# Mutating a nanobody against a Youngiibacter DUF1934 domain-containing protein

Target, the DUF1934 domain-containing protein from Youngiibacter: MGKATIYIINKKPDEEPIEVVYKGSYSEGKEHSVVEYDESDLTGMEGIRTRINIYPDHMEIVRTGNLNARLKFKEGYIDSILYKMQYGTIAMEVSTEKLDIRKVENGYDILVRYDLEVKGDYKDKNDMSIRIVKS

Starting nanobody, numbered sequentially: QVQLQESGGGLVQPGGSLRLSCAASGSLLFVNTMGWYRQAPGKQREQVATITNDGSTNYADSVKGRFTISRDNAKNTVYLQMNSLKPEDTAVYYCNARMQLGGPFSVNSWGQGTQVTVSS

The predicted pose of the binder on its target:
């Protein structure tokens, strides 16, 4: 299990990008790679551990602890998910329009274009980049 | 999930004032930030003002010193006091509530909008 830095930028239309940086762990398995990190109290997300499972054609973001959720990103895929928190659950759909997973010399560069929708309400469009740099 | 109801829009002369209200209901526990956005005909929706649960505010440069966002937590209501109104402030004003989903993830909930028209 090695160390990694995880850089995530998420952009919604007409909004400033949100950039988050994590220190975490990295491991490479037979069928997929795993990145894990603790969420920061800087965003009010203390007590949550995040795991990113990276496959050749899709990825999963799994959150456990004070918030529990599993998001699957695969090009052309619509994922119906439950975001479970101590005081309630939010039902959502994550639609992946584009996904580019590129293994690079020292980690990964991942680009995701996805829509986030709550109960068939307004869809939020998102462009997300995830850069994983092995230490 | 979160329901937002705006009120207080209308027709006003340049230099006048209006106060917008946004009543929020539903699953508010996860809402971190509320705010006002506006959209004029043929333009993209733009941020006007936001306020966080801890009271931190942010304003677009075009409204600084003229608009004030405030919140009444007991009523789950957010206000936008608009003073010294100009014709360029004419737009549909939308209330927004943002739910934080951890790290980069968030979801916006929007009201139906209230029309503000500033004309001489």
């Amino acid at each position: 299990m090695g160390k990694a830095t995880i850089y995530i930028i998420n952009k919604k239309p007409d909004e400033e990008p949100i950039e988050v940086v994590y220190k975490g762990s990295y491991s490479e398995g037979k069928e997929h790679s795993v990145v894990e990190y603790d969420e920061s109290d800087l965003t009010g997300m203390e007590g949550i551990r995040t795991r990113i499972n990276i496959y050749p054609d899709h990825m999963e973001i799994v959150r456990t602890g004070n918030l529990n959720a599993r998001l699957k990103f695969k090009e052309g895929y619509i994922d119906s998910i439950l975001y479970k928190m101590q005081y309630g659950t939010i039902a959502m759909e994550v639609s992946t329009e584009k996904l580019d997973i590129r293994k690079v010399e020292n980690g990964y560069d991942i680009l995701v274009r996805y829509d986030l929708e709550v109960k068939g309400d307004y869809k939020d469009k998102n462009d997300m980049s995830i850069r994983i740099v092995k230490s | 999930q979160v329901q937002l109801q705006e009120s207080g829009g209308g027709l006003v002369q340049p230099g006048g004032s209006l106060r917008l209200s946004c009543a929020a209901s539903g699953s508010l526990l996860f809402v971190n930030t509320m705010g006002w956005y506006r959209q004029a005909p043929g333009k993209q929706r733009e941020q006007v003002a936001t306020i966080t649960n801890d009271g931190s505010t942010n304003y677009a440069d075009s409204v600084k010193g003229r608009f004030t966002i405030s919140r009444d937590n007991a009523k789950n209501t957010v206000y936008l006091q608009m003073n010294s109104l100009k014709p360029e402030d004419t737009a549909v004003y939308y209330c927004n509530a943002r739910m934080q989903l951890g790290g980069p993830f968030s979801v916006n909930s929007w009201g139906q909008g209230t029309q503000v028209t500033v004309s001489s």

All structures and binding effects here come from prediction rather than measurement.

## Ser109→Tyr

Ser109, in the binder's CDR3, has no stable contact with the target. With Ser109→Tyr, predicted binding moves upward from the starting design, and this mutant becomes the reference.

Tyr109 hydrogen-bonds to target Asp121 and lies against both it and Tyr122. The ring's longer reach probably outweighs the losses elsewhere, including binder Arg98's salt bridge to target Glu15.

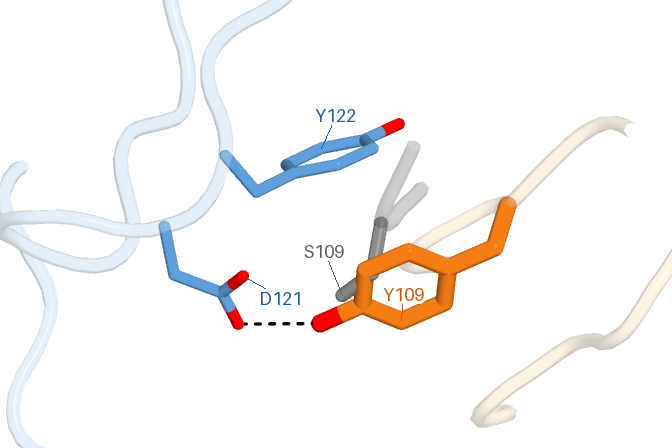
Ser109→Tyr beside target Asp121 and Tyr122, with the old side chain gray, the new one orange and the target's residues blue. Each close-up shows one of several predicted models, with close polar atoms joined by dashes; the text follows the consensus of the predictions, so the two can differ.

## Leu29→Ile/Gly102→Leu/Ser106→Leu

Binder Leu29, in CDR1, touches target Tyr87, while the CDR3 backbone at Gly102 and Ser106 hydrogen-bonds to target Arg63 and Lys12, respectively. The model reports greatly impaired binding relative to the reference.

No reliable pose emerges. The leucines may crowd the loop, but no single mutation can be blamed.

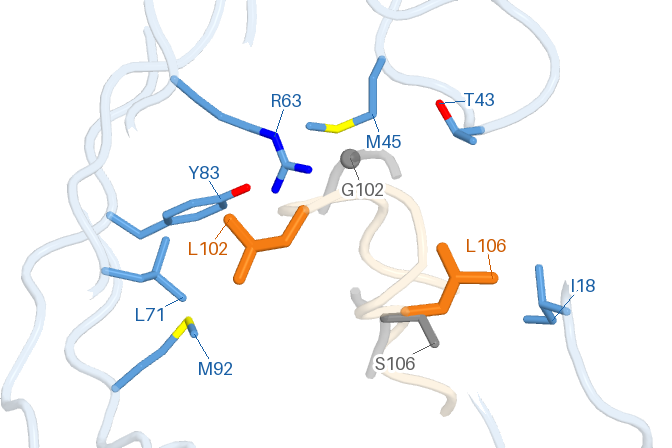
Gly102→Leu/Ser106→Leu near target Ile18, Met45 and Arg63.

## Gln100→Asp

Binder Gln100, in CDR3, only grazes target Thr43 and Met45. Gln100→Asp appears beneficial to predicted binding and joins the reference.

Asp100 also makes little contact, but binder Gly103 gains backbone hydrogen bonds to target Tyr22 and Arg63. The benefit may therefore be indirect, through the loop's shape.

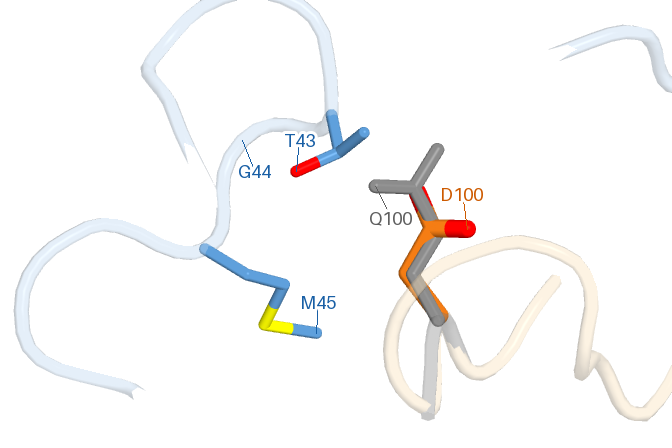
Gln100→Asp beside target Thr43, Gly44 and Met45.

## Phe30→Tyr/Leu101→Arg/Gly103→Ser

Binder Phe30, in CDR1, rests on target Tyr87, Gly88 and Ile90. Binder Leu101 sits against target Tyr83, Met85 and Met92, and Gly103 makes the bonds just described. Predicted binding moves sharply downward.

The complex cannot be modelled with confidence. Placing a charged arginine among greasy side chains is one plausible cause.

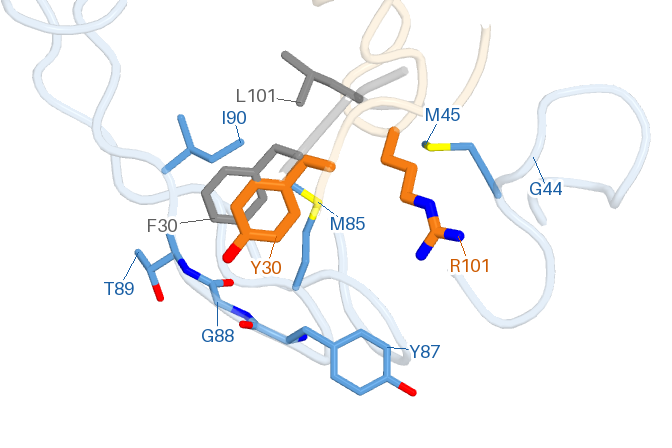
Phe30→Tyr/Leu101→Arg near target Met45, Met85, Tyr87 and Ile90.

## Phe30→Leu/Asp100→Ser/Phe105→Val

Binder Phe30 covers the target's Ile90 patch, while Asp100 is peripheral. CDR3's Phe105 fills a pocket of target Ile61, Arg63, Leu71, Phe73, Tyr114 and Met128. The model returns severely impaired binding.

Leu30 meets target Met85 and Ile90, and Ser100 hydrogen-bonds to the backbone of target Thr43, but Val105 scarcely reaches the pocket wall. Lost hydrophobic packing likely contributes.

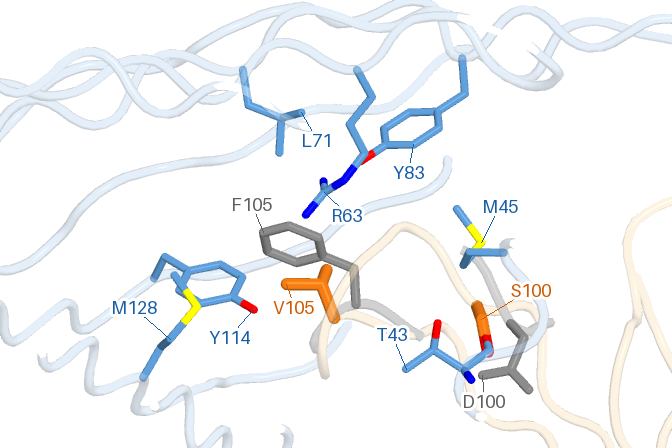
Asp100→Ser/Phe105→Val near target Thr43, Met45, Tyr114 and Met128.

## Phe105→Val

Here only the binder's pocket-filling Phe105 changes. Phe105→Val appears detrimental to predicted binding.

Valine merely brushes the lining, including target Leu71 and Tyr114, so it is probably too short. The drop is smaller than the preceding mutant's, suggesting that the other mutations there added a cost.

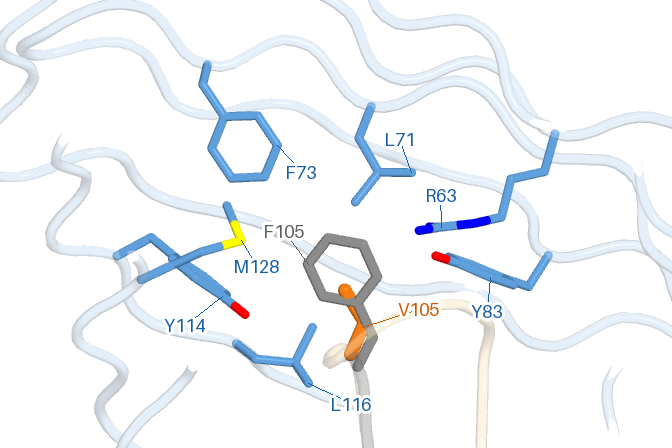
Phe105→Val among target Leu71, Phe73, Tyr114 and Met128.

## Phe30→Asp

The ring of binder Phe30 lies across target Tyr87, Gly88 and Ile90. For Phe30→Asp, the predicted direction of binding is downward.

Asp30 contacts target Met85 and Ile90 but gives up Tyr87 and Gly88. A small carboxylate presumably covers this nonpolar patch poorly and sheds water without a compensating charge.

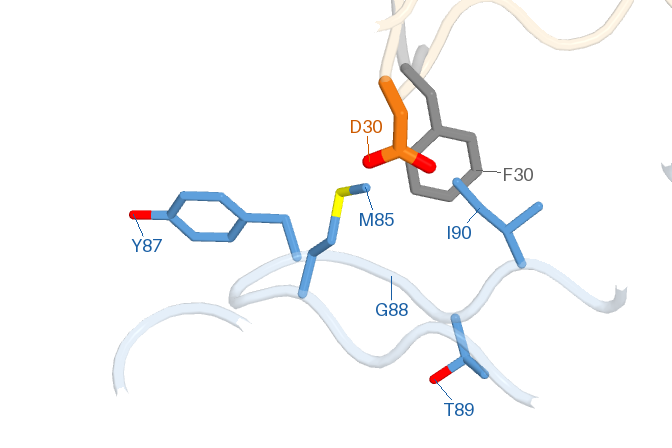
Phe30→Asp beside target Met85, Tyr87, Gly88 and Ile90.

## Asn32→Asp/Leu101→Lys/Tyr109→Ile

Binder Asn32, in CDR1, has no lasting contact, Leu101 nestles against target Tyr83 and Met92, and Tyr109 holds target Asp121 and Tyr122. Modelled binding is heavily impaired.

The pose shifts. Asp32 stays uninvolved, Lys101 loses the backbone bonds to target Arg63 and Tyr83, and Ile109 meets target Val118 instead. Disturbing two anchors together may explain the size of the loss.

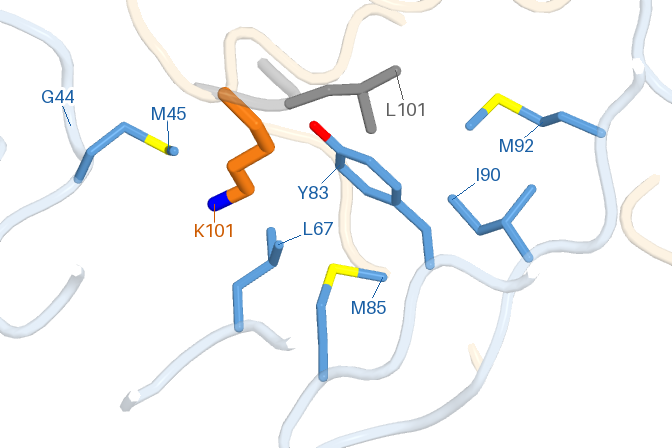
Leu101→Lys near target Met45, Tyr83, Met85 and Met92.

## Leu101→Val/Val107→Leu/Tyr109→Phe

In CDR3, Leu101 touches target Tyr83, Met85 and Met92, Val107 touches target Tyr122, and Tyr109 bonds to target Asp121. These mutations appear strongly detrimental in the prediction.

Val101 no longer reaches target Met85, Leu107 moves onto target Met92, Leu116 and Val118, and Phe109 lacks the hydroxyl for the Asp121 bond. Their shares are unresolved, but hydrophobicity alone seems insufficient.

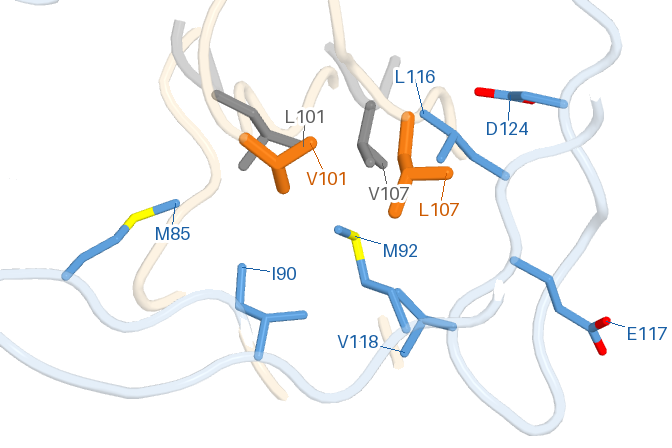
Leu101→Val/Val107→Leu near target Met85, Met92, Leu116 and Val118.

## Phe30→His/Phe105→Leu/Val107→Glu

These binder positions contact the target's Ile90 patch, its pocket and Tyr122, respectively. Computed binding heads steeply downward.

There is no trustworthy pose to inspect. Making two hydrophobic contacts polar while shrinking the pocket residue could be responsible.

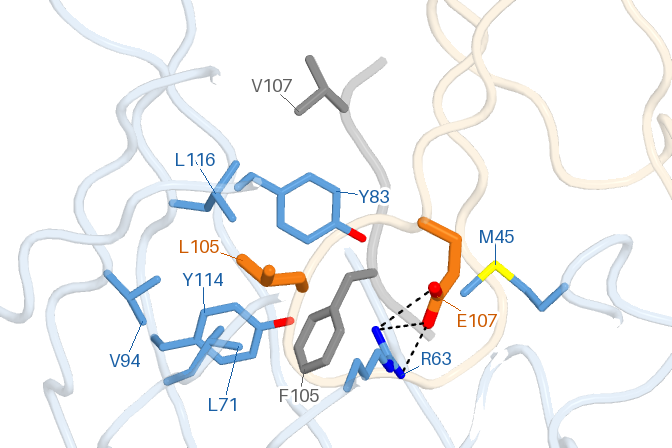
Phe105→Leu/Val107→Glu near target Leu71, Tyr114 and Leu116.

## Leu29→Phe/Gly102→Asp/Tyr109→Ser

In the reference, Leu29 skims target Tyr87, Gly102's backbone bonds to target Arg63, and Tyr109 engages target Asp121 and Tyr122. The model gives much weaker binding.

The binder's placement is uncertain. Undoing the Tyr109 gain probably contributes, and any attraction between Asp102 and target Arg63 fails to rescue the mutant.

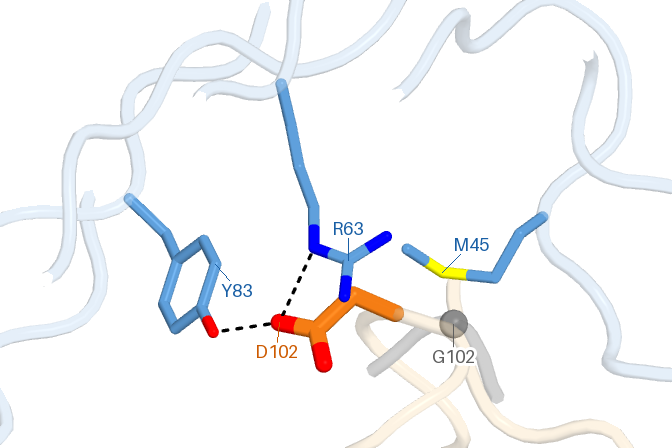
Gly102→Asp beside target Met45, Arg63 and Tyr83.

## Pro104→Asn

CDR3's Pro104 sits against target Ile8, Asn10 and Met128. Pro104→Asn looks detrimental to computed binding.

Asn104 hydrogen-bonds to the target backbone at Ile8 and Ile18, but binder Gly103 and Phe105 both lose contact with target Arg63. Proline's rigid, nonpolar ring may position the loop better than the added bonds do.

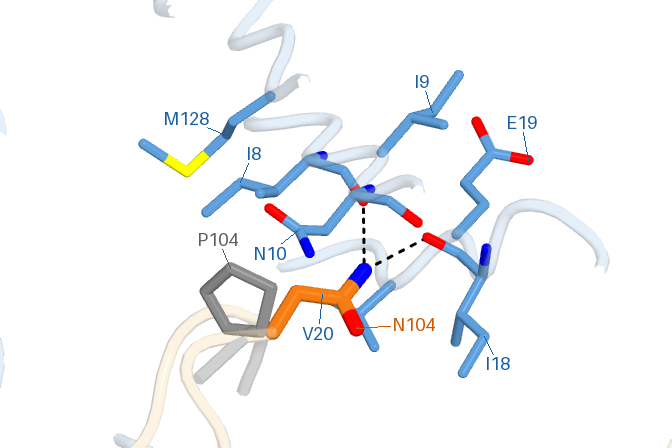
Pro104→Asn near target Ile8, Asn10, Ile18 and Val20.

## Tyr109→Ser

This reversion replaces the binder ring lying against target Asp121 and Tyr122. Predicted binding goes down.

Ser109 still touches Tyr122, but the Asp121 bond disappears, as do binder Gly103's backbone bonds. Tyrosine's reach thus seems to matter with Asp100 present too.

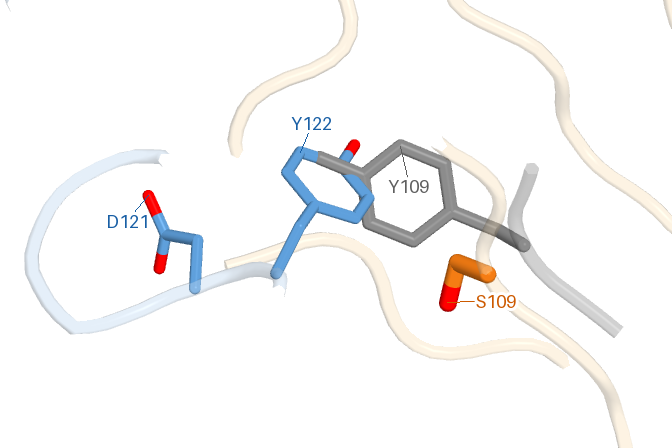
Tyr109→Ser beside target Asp121 and Tyr122.

## Phe30→Leu/Gly102→Tyr/Ser106→Arg

Binder Phe30 covers the target's Ile90 patch, while Gly102 and Ser106 bond through their backbones to target Arg63 and Lys12. The model indicates impaired binding.

Both bonds survive. Tyr102 adds packing with target Met45, Ile48 and Leu67, and Arg106 with target Ile18. However, Leu30 rests only on target Met85, and binder Gly103 loses its bonds, which may outweigh those additions.

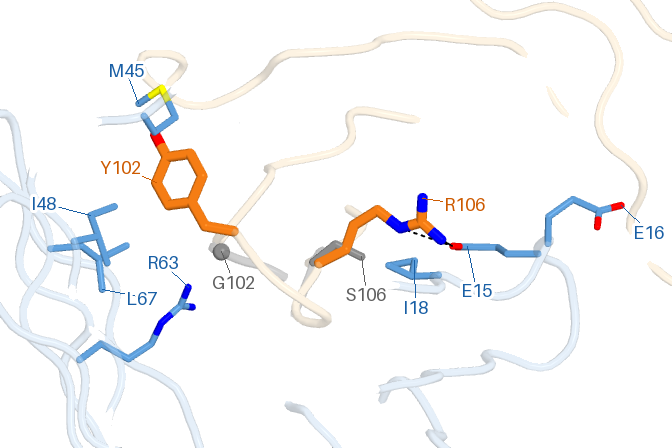
Gly102→Tyr/Ser106→Arg near target Ile18, Met45, Ile48 and Leu67.

## Gly103→Ala/Pro104→Ile/Phe105→Leu

This CDR3 stretch bonds to target Tyr22 and Arg63, touches Ile8 and fills the pocket. The combination appears harmful to predicted binding.

The contacts rearrange: Ala103 meets target Ile8 and Val20, Ile104 enters the pocket by target Ile61 and Phe73, and Leu105 reaches target Tyr83 and Val94. Binder Leu101 and Gly102 lose backbone bonds to target Tyr83 and Arg63, respectively, possibly the price of this repacking.

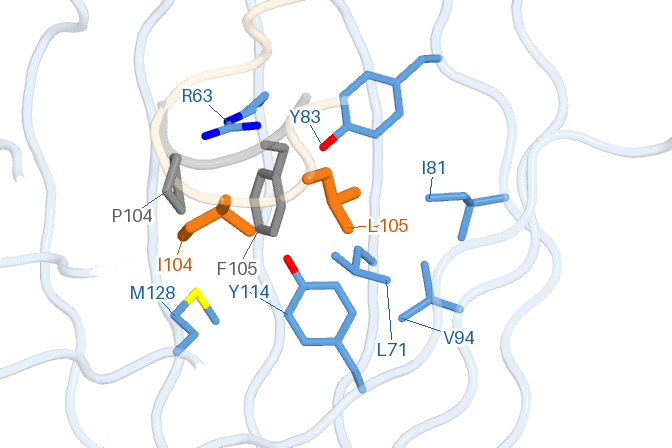
Pro104→Ile/Phe105→Leu near target Arg63, Leu71, Tyr83 and Tyr114.

## Val31→Ile/Phe105→Met/Val107→Ile

Binder Val31, in CDR1, makes no persistent contact, Phe105 occupies the pocket, and Val107 touches target Tyr122. Predicted binding moves upward, making this mutant the reference.

Ile31 remains uninvolved, Ile107 keeps the Tyr122 contact, and Met105 retains target Leu71, Tyr114 and Met128. Binder Met99 gains packing with target Met85 and Ile90, and Gly103 trades target Arg63 for Glu39. Long, flexible methionine may fit where valine falls short, although no mutation can be credited separately.

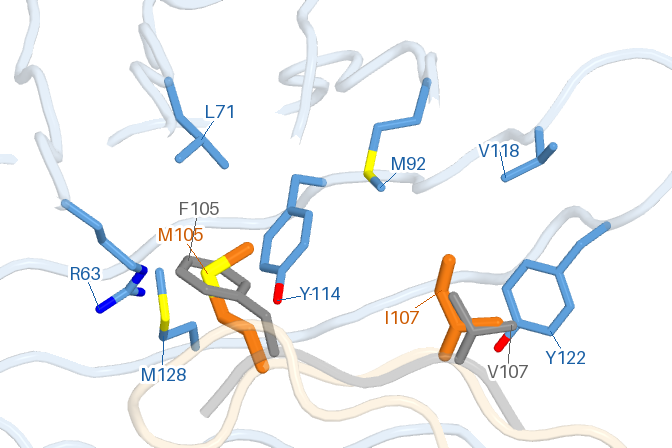
Phe105→Met/Val107→Ile near target Leu71, Tyr114, Tyr122 and Met128.

## What this target wants from a binder

The best design carries Val31→Ile/Gln100→Asp/Phe105→Met/Val107→Ile/Ser109→Tyr. It is predicted to bind far better than the start, with moderate confidence in the modelled interface.

Final sequence: QVQLQESGGGLVQPGGSLRLSCAASGSLLFINTMGWYRQAPGKQREQVATITNDGSTNYADSVKGRFTISRDNAKNTVYLQMNSLKPEDTAVYYCNARMDLGGPMSINYWGQGTQVTVSS

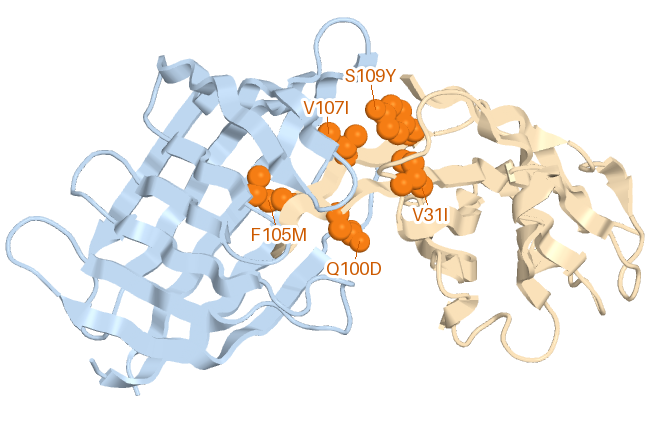
The final complex, with the target pale blue, the binder pale orange and the mutated side chains as orange spheres.

The predictions favor a CDR3 that combines backbone hydrogen bonds with well-fitted hydrophobic side chains. On the binder, that means Leu101 against target Tyr83 and Met92, glycines at 102 and 103, Pro104, and methionine or phenylalanine at 105 for the pocket. They also favor Asp100, valine or isoleucine at 107, Tyr109 against target Asp121 and Tyr122, and CDR1's Phe30 on the patch around target Gly88.

Single mutants argue against binder Asp30, Asn104, Val105 and Ser109. Combined mutants suggest, less directly, avoiding positive charge at 101 and larger residues in place of the glycines.